Q: An arginine stands out in one loop of this site, with an aspartate close by and hydrophobic side chains around them. What protein is it part of?

A: An MBL fold metallo-hydrolase from Candidatus Fermentithermobacillaceae bacterium, or possibly one domain of it. The binder is a nanobody.

Q: The target sequence is MEVHCLSVGPLGTNCYIVSSGKDSLVVDPGEDAGEILSVIREKGLSVNAIIVTHGHFDHYIAAGALQEALGAPVYTGADDLSALRDPGWMAEYMPPGYIAPKEIKGLSDGDTVSAGELTFRVISTPGHSPGSVCLYSPGVLLSGDLLFMGSIGRTDLPGGDSRAIRESLVKVGRLPDDTVVYPGHGPSTTIGEEKASNPYMD

The starting nanobody is QVKLEESGGGLVQAGGSLRLSCAASGRTSSVTEMGWFRQTPGKERELVAAILLVNGGTHYADSVKGRFTISRDNAKSTVYLQMNSLKPEDTAVYYCAAGRYGMVPSYWGPGTQVTVSS

Structure prediction before any mutation:
């Protein structure tokens, strides 16, 4: 398994291209579809799915353009489907030329997302948004905006829930301590490191 | 490390105005958003206003829209909160905060007291 990180857009969203051989997943294509496509082409990858960890604009602005270019299905947590379909309060942040994804499929807790030999279990982790999900494979957690190095997802935007995010953090805190966390923003970390030092995870 | 220093708090009569300033220093390259939170005793800290440093996009709590204005001076790494038409319910400790968009702010100032008398 290879995890390639692109920092995309003005907010510095981490877009992950996760691959095994030629099979891949694109996670949180927040912006810069041309750069994402360039990396896919340079690596000779087949993109089996586009995954949006939660329905905030900075994680999905490029999803529609990638869907058109690649023909790949777009998924997000079921409770965030409406956010991708109708940006609502996020509409002012959409750049010129924004292409909305045309078909979006919902993910539920315990679902599996696969690309060749790649297998991720979907963990529902509401709080930052209602439909926030993490993708787990042994040793790897793509955490979206649940857990960051030294911080956690904010809950003060529409759909946020401070009680729910605490329950979600307990859930991922049970993962093995050596699990590498690939967050939606900033550097990677581990479950063990954040349990020891993250003030929001106590 | 990013250090935040607030100024401009104090006592003011209802209907009056104050301007808060927050200067950021240190390794600010990872900071994409700055803002102001406030807290009254017995309540959770709440967002007041925030500004995206890359494009100046702003967001306000409903309770302060039309009365408060957040602005920035990127050359001085400083963010301002202009507070007009102040009400007694605006009385709180005001905290400057900074971090990456999407997360609970990683950096906080020590806070400055704003007291609005009737």
């Amino acid at each position: 398994m290879e995890v390639h990180c692109l920092s995309v857009g003005p907010l510095g969203t981490n877009c992950y291209i996760v691959s095994s051989g030629k099979d891949s997943l694109v996670v949180d294509p927040g912006e810069d579809a041309g750069e994402i496509l360039s990396v896919i082409r340079e690596k000779g990858l087949s993109v089996n799915a586009i995954i949006v960890t939660h329905g905030h604009f900075d994680h999905y602005i490029a999803a529609g353009a990638l869907q058109e270019a690649l023909g790949a299905p777009v998924y997000t947590g079921a409770d965030d489907l409406s956010a991708l379909r109708d940006p609502g309060w996020m509409a002012e942040y959409m750049p010129p030329g924004y292409i909305a994804p045309k078909e979006i499929k919902g993910l539920s807790d315990g679902d599996t997302v696969s690309a060749g030999e790649l297998t991720f279990r979907v963990i529902s982790t509401p709080g930052h948004s209602p439909g926030s999900v993490c993708l787990y494979s042994p040793g790897v957690l793509l955490s979206g905006d649940l857990l960051f190095m030294g911080s956690i997802g904010r809950t003060d935007l529409p759909g946020g829930d401070s009680r729910a995010i605490r329950e979600s953090l307990v859930k991922v805190g049970r993962l093995p301590d050596d699990t590498v966390v690939y967050p939606g923003h900033g550097p990677s970390t581990t479950i063990g490191e954040e349990k020891a030092s993250n003030p929001y995870m106590d | 490390q990013v250090k935040l220093e607030e100024s401009g708090g104090g006592l003011v009569q209802a209907g009056g105005s104050l301007r808060l300033s927050c200067a950021a220093s240190g390794r600010t390259s990872s900071v994409t958003e700055m803002g102001w939170f406030r807290q009254t005793p017995g309540k959770e800290r709440e967002l007041v206003a925030a500004i995206l440093l890359v494009n100046g996009g702003t967001h306000y709590a409903d309770s302060v829209k039309g009365r408060f204005t957040i602005s920035r001076d990127n050359a001085k790494s400083t963010v301002y909160l202009q507070m007009n038409s102040l009400k007694p319910e605006d009385t709180a400790v005001y905290y400057c905060a900074a971090g990456r968009y999407g997360m609970v702010p990683s950096y906080w100032g020590p806070g400055t007291q704003v007291t609005v008398s009737s």

How should I read the results?

A: All structures and binding outcomes here are computational predictions, not measurements. Numbering runs sequentially along each chain, without an antibody scheme. Each round is compared with the reference, the best design up to that point. Mutations are always in the nanobody.

Q: The first round is Y101->D, in CDR3. What happens?

A: It is strongly disfavored by the calculation. The tyrosine rests against target L11, F57 and D58, whereas the aspartate variant has no reliable bound structure. Losing the ring and bringing a negative charge near D58 probably both hurt.

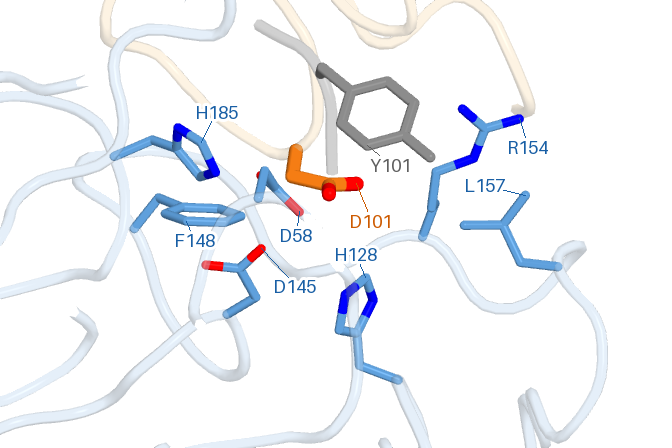
Y101->D near target D58, R154 and H185, with the old side chain gray, the new one orange and target residues blue. Dashes in these pictures mark polar contacts in a single prediction; the discussion ignores those that don't recur across predictions.

Q: What about T32->P, in CDR1?

A: This is predicted to be highly deleterious. The threonine only grazes target L11, yet with proline the complex cannot be modelled with confidence. So faint a contact does not explain the loss, though proline may distort the loop.

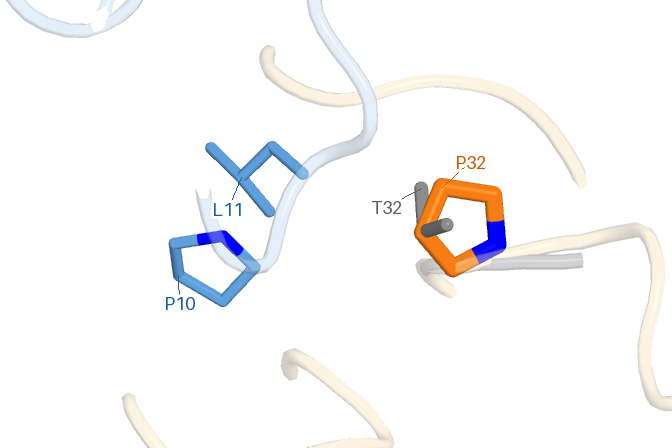
T32->P overlaid on the reference pose, beside target P10 and L11.

Q: And L52->F, in CDR2?

A: The prediction is neutral. The leucine packs against target L11 and Y93, while the phenylalanine makes no consistent contact, and nanobody Y101 also loses touch with target F57. The contacts do not show why this costs so little. Leucine stays.

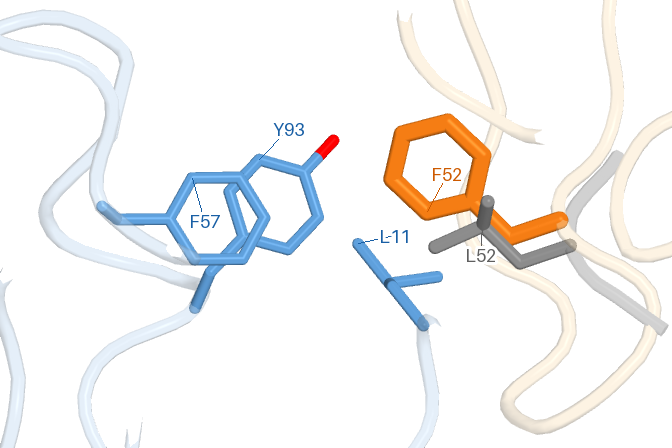
L52->F with target L11, F57 and Y93.

Q: How do V54->T in CDR2 and R100->G and G102->R in CDR3 fare together?

A: They are expected to reduce affinity sharply. In the reference, V54 lies against target P10, R100 lies against target H185, and G102 forms a backbone-to-backbone hydrogen bond with target R154, the arginine you noticed. The variant has no dependable placement. A new arginine next to R154 could be both crowded and repelled, but the three effects cannot be separated.

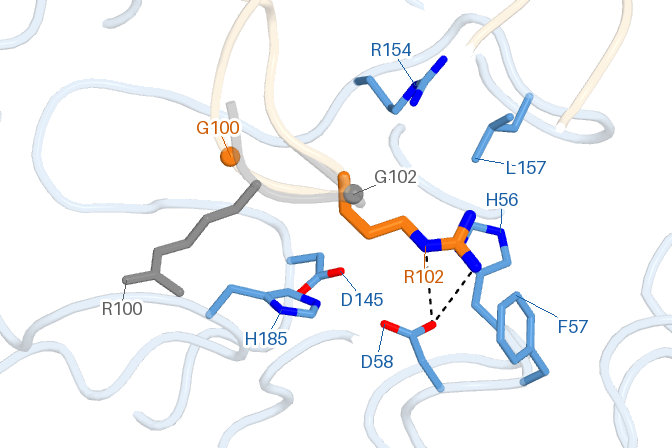
G102->R and R100->G among target F57, D58, R154 and H185.

Q: What does T32->I do?

A: The calculation disfavors it heavily. Threonine's light touch on target L11 again gives way to an uncertain complex. Isoleucine branches at the same carbon as threonine but, like proline, has no hydroxyl, so that small polar group may help shape CDR1. The interface itself offers no explanation.

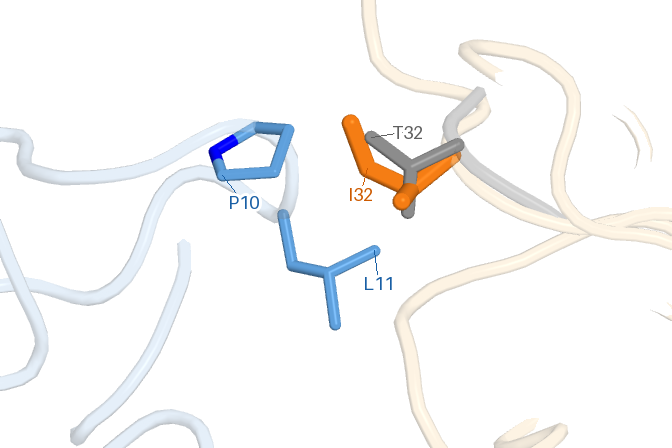
T32->I overlaid on the reference pose, near target P10 and L11.

Q: Next is Y101->G.

A: A large drop in affinity is expected. Glycine has no side chain to replace the ring against target L11, F57 and D58, and no convincing pose emerges. Since no charge is added this time, losing the ring appears to be damaging in itself.

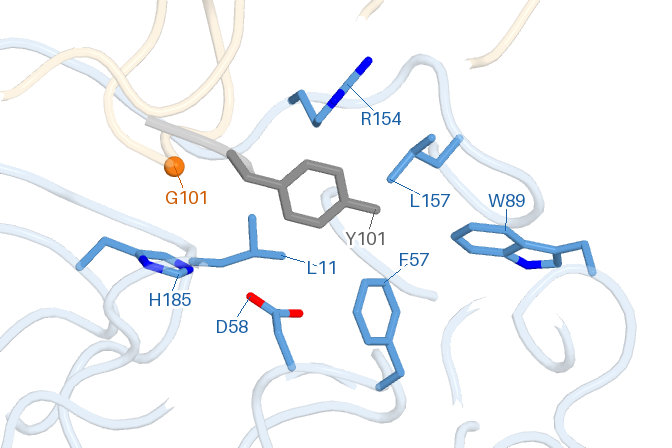
Y101->G overlaid on the reference pose, with target L11, F57 and D58.

Q: What comes of G102->V?

A: It is predicted to be severely deleterious. The glycine brings the CDR3 backbone close enough to hydrogen-bond with the backbone of target R154, and the valine variant cannot be placed reliably. There may be no room for a side chain, or the loop may need a bend that suits only glycine.

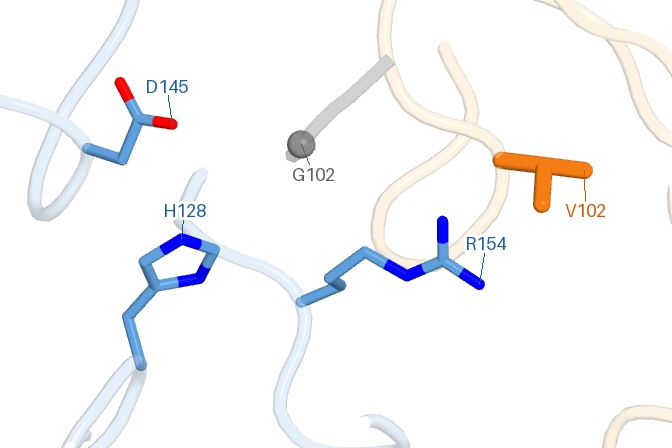
G102->V overlaid on the reference pose, with target H128, D145 and R154.

Q: And V104->M, further along CDR3?

A: This one is favored by the calculation and becomes the reference. Methionine keeps valine's backbone hydrogen bonds to target S151 and I152 and its packing on I152 and Y200, and it also reaches R154. Nanobody P105, through its backbone, and W108 gain hydrogen bonds to Y200 as well. The longer, flexible side chain seems to cover more of this surface without disturbing the paired backbones.

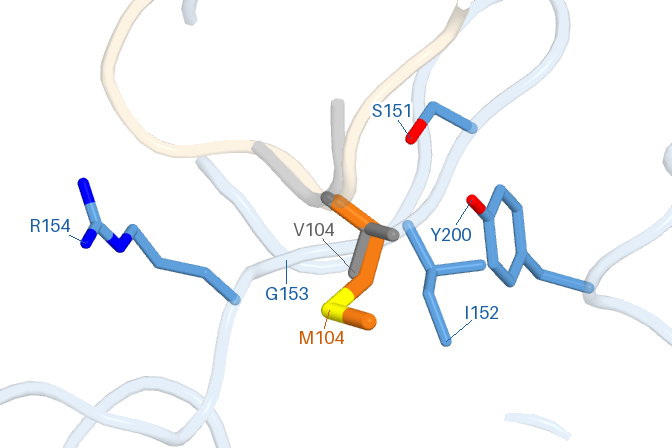
V104->M with target S151, I152, R154 and Y200.

Q: With M104 in place, how does Y101->V do?

A: It is expected to reduce affinity, so tyrosine stays. Valine still touches target L11 but gives up F57 and D58. A small hydrophobic group apparently does only part of the ring's job.

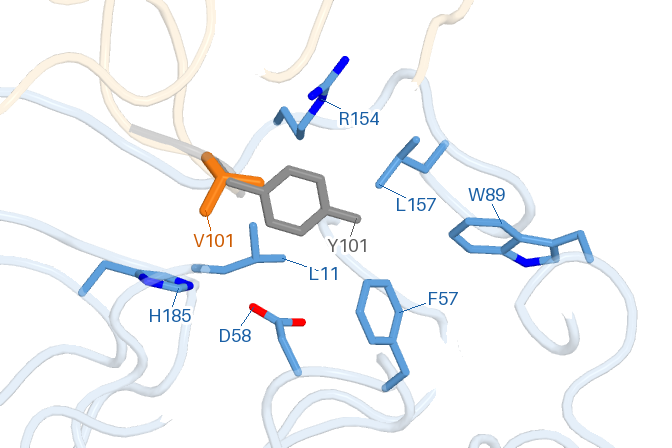
Y101->V with target L11, F57 and D58.

Q: What about M103->R, also in CDR3?

A: The calculation strongly disfavors it. Methionine lies against target F148 and S151, while arginine leaves the binding mode unresolved. A likely reason is that the patch around F148 suits a greasy chain and offers little to a charged group that prefers water.

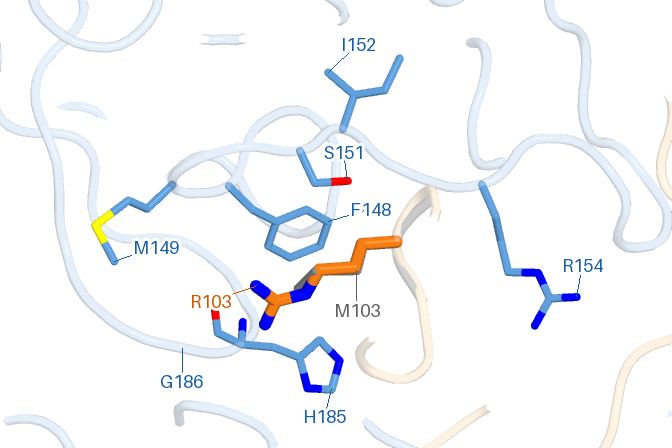
M103->R with target F148, S151, R154 and H185.

Q: Now H59->F, in CDR2.

A: That is predicted to be deleterious. Histidine brushes target R154, D156 and L157, and phenylalanine packs on L157 alone. Firmer hydrophobic contact may not make up for having no polar group at this partly charged edge.

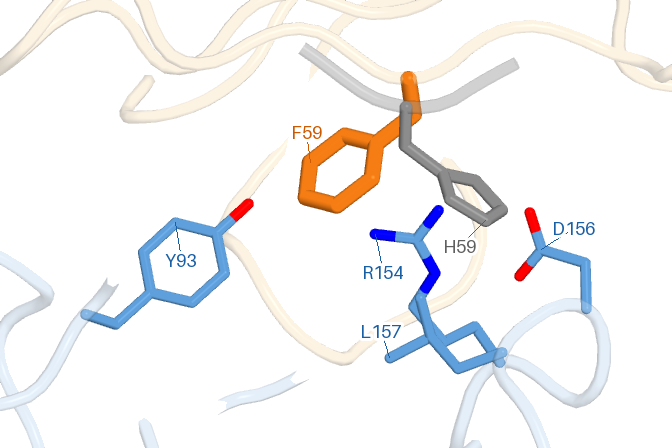
H59->F with target Y93, R154, D156 and L157.

Q: What is the result of combining V54->L, Y101->D and the CDR3 mutation P105->K?

A: Affinity is expected to fall steeply. The reference has V54 on target P10, Y101 on L11, F57 and D58, and the P105 backbone bonded to Y200, but the variant yields no trustworthy complex. Y101->D is very damaging alone and could account for this, so little is learned about the other two.

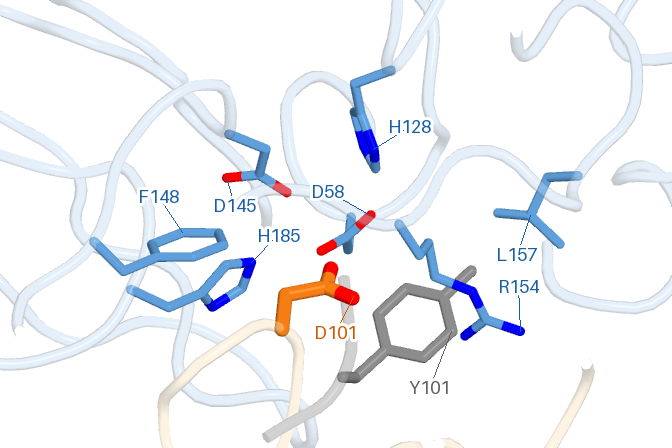
Y101->D with target D58, F148, R154 and H185.

Q: And E33->Q in CDR1, together with V54->L and R100->V?

A: The set is disfavored by the calculation. The salt bridge from E33 to target R154 becomes a hydrogen bond from a neutral glutamine. L54 still packs on target P10, and V100 sits on H185, whereas the arginine in this reference sits on G186. Nanobody W108 also loses its bond to Y200. Giving up the charge pair is a plausible cause, though this round does not isolate it.

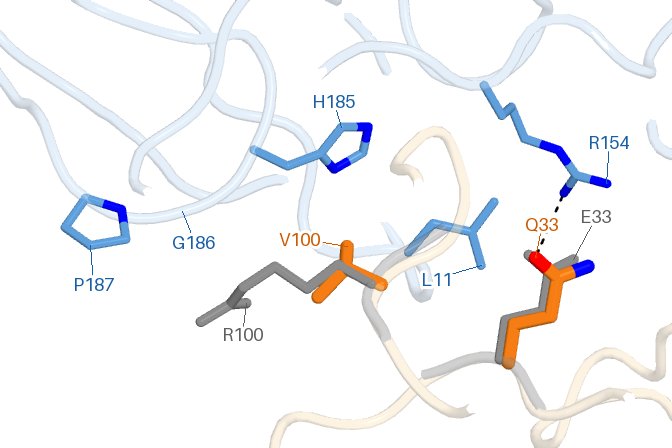
R100->V and E33->Q with target R154, H185 and G186.

Q: How about R100->Y alone?

A: The predicted effect is deleterious. Contact moves from target G186 with arginine to H185 with tyrosine, which does not clearly explain the result. Arginine's flexibility or charge may suit this spot better than a rigid ring.

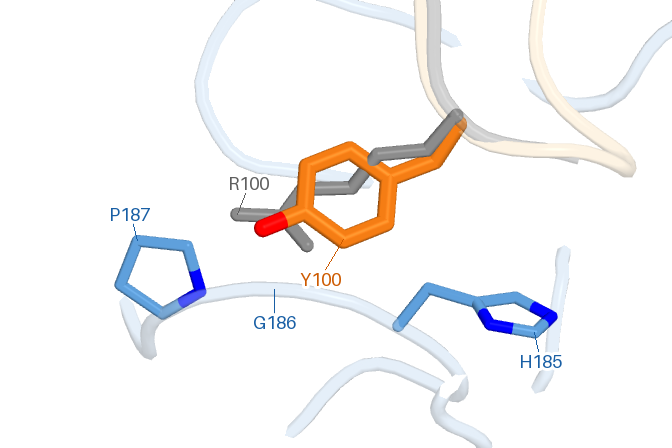
R100->Y with target H185, G186 and P187.

Q: What happens with G99->Q, near the start of CDR3?

A: It is expected to enhance affinity, and it is carried forward. Neither glycine nor glutamine touches the target consistently, and the hydrogen bond from nanobody W108 to target Y200 is lost, so contacts do not account for the gain. Replacing a flexible glycine might steady the loop.

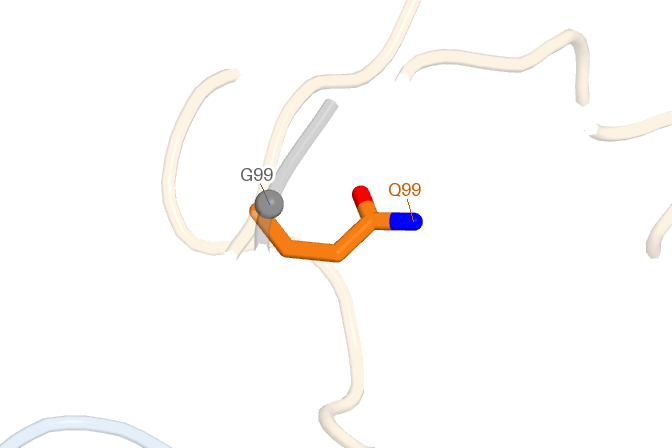
G99->Q, with no target residue near enough to be drawn.

Q: Then H59->Y, Y101->F and M104->V in one round?

A: Together they are predicted to be beneficial, giving a new reference. H59, which by now hydrogen-bonds to target D156 and packs on L157, becomes a tyrosine lying against W89, L157 and P158. Y101 touches L11 and D58 in the outgoing reference; phenylalanine keeps those, adds F57 and L157, and bonds to H185 through its backbone. Position 104 returns to valine, retaining I152 and Y200 but losing R154 and the bond to S151.

Elsewhere, nanobody F37 gains packing on target D156, L52 packs on Y93, and the T58 backbone bonds to Y93. The contacts of nanobody R100 with G186, M103 with S151 and P105 with Y200 disappear. Broader aromatic packing may outweigh those losses, but no single mutation can be credited, and valine is not shown to beat methionine.

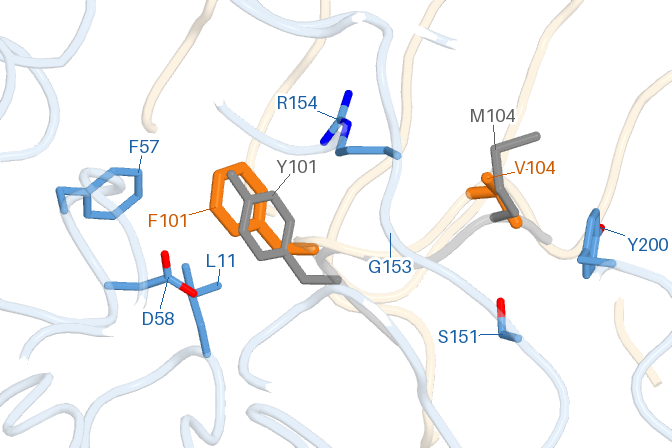
Y101->F and M104->V with target L11, F57, D58, S151 and Y200.

Q: What does E33->D do?

A: It is predicted to be neutral, so glutamate is kept. Both acids form the salt bridge with target R154. The flexible arginine can presumably accommodate the shorter partner.

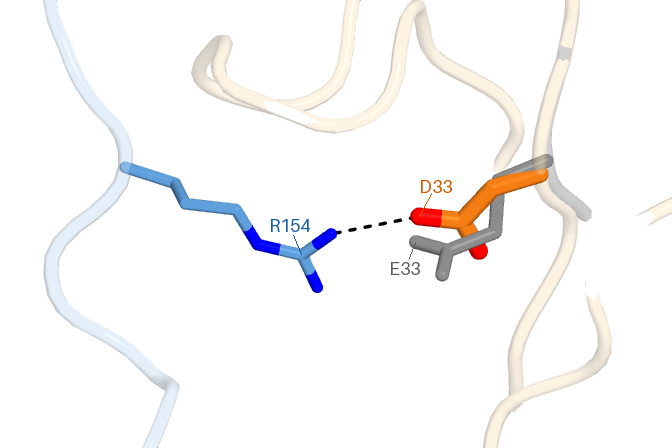
E33->D with target R154.

Q: And Y59->D, R100->D and P105->N together?

A: They are heavily disfavored by the calculation. In the reference, Y59 covers target W89, L157 and P158, R100 bonds to the G12 backbone and packs on H185, and P105 just skims Y200. The variant has no credible pose. Removing a ring and adding negative charges near an acid-bearing site could both contribute, but the causes remain entangled.

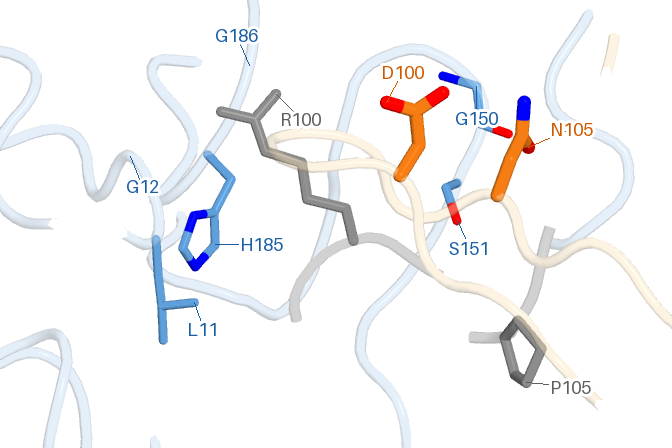
P105->N and R100->D overlaid on the reference pose, with target G12, S151, H185 and G186.

Q: Which design comes out best overall?

A: The one carrying H59->Y, G99->Q and Y101->F, with position 104 back at its original valine. It is expected to bind much more strongly than the start, and its interface is modelled with confidence.

Its sequence is QVKLEESGGGLVQAGGSLRLSCAASGRTSSVTEMGWFRQTPGKERELVAAILLVNGGTYYADSVKGRFTISRDNAKSTVYLQMNSLKPEDTAVYYCAAQRFGMVPSYWGPGTQVTVSS

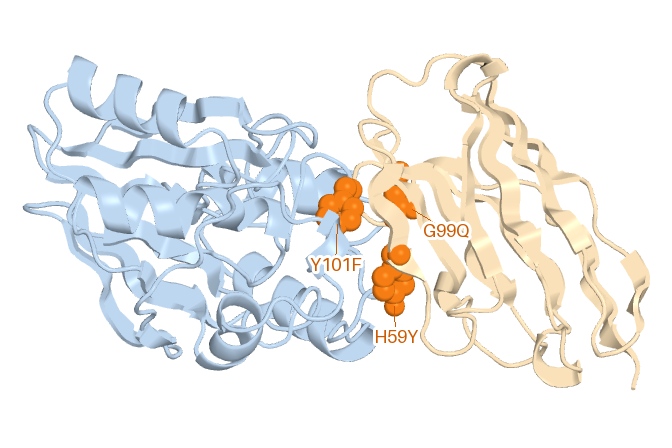
The whole final complex, with the target pale blue, the nanobody pale orange and side chains that differ from the start as orange spheres.

Q: What does this target want from a binder?

A: The predictions favor a CDR3 that combines hydrophobic packing with backbone hydrogen bonds. That means an aromatic ring at 101 against target L11, F57, D58 and L157, glycine at 102 against the R154 backbone, and methionine at 103 on F148. Valine or methionine at 104 packs on I152 and Y200 while its backbone pairs with I152. Arginine is preferred at 100, beside H185, and glutamine over glycine at 99.

Outside CDR3, they favor an acid of either length at 33, facing target R154, and threonine at 32. Tyrosine at 59 covers W89, L157 and P158, though its support comes only from a combined round. Nanobody L52 and V54 line the patch around target P10, L11 and Y93, and framework F37 and L47 rest on D156.

The calculations argue against small or acidic residues at 101, bulk at 102, arginine at 103, tyrosine at 100, phenylalanine at 59, and proline or isoleucine at 32.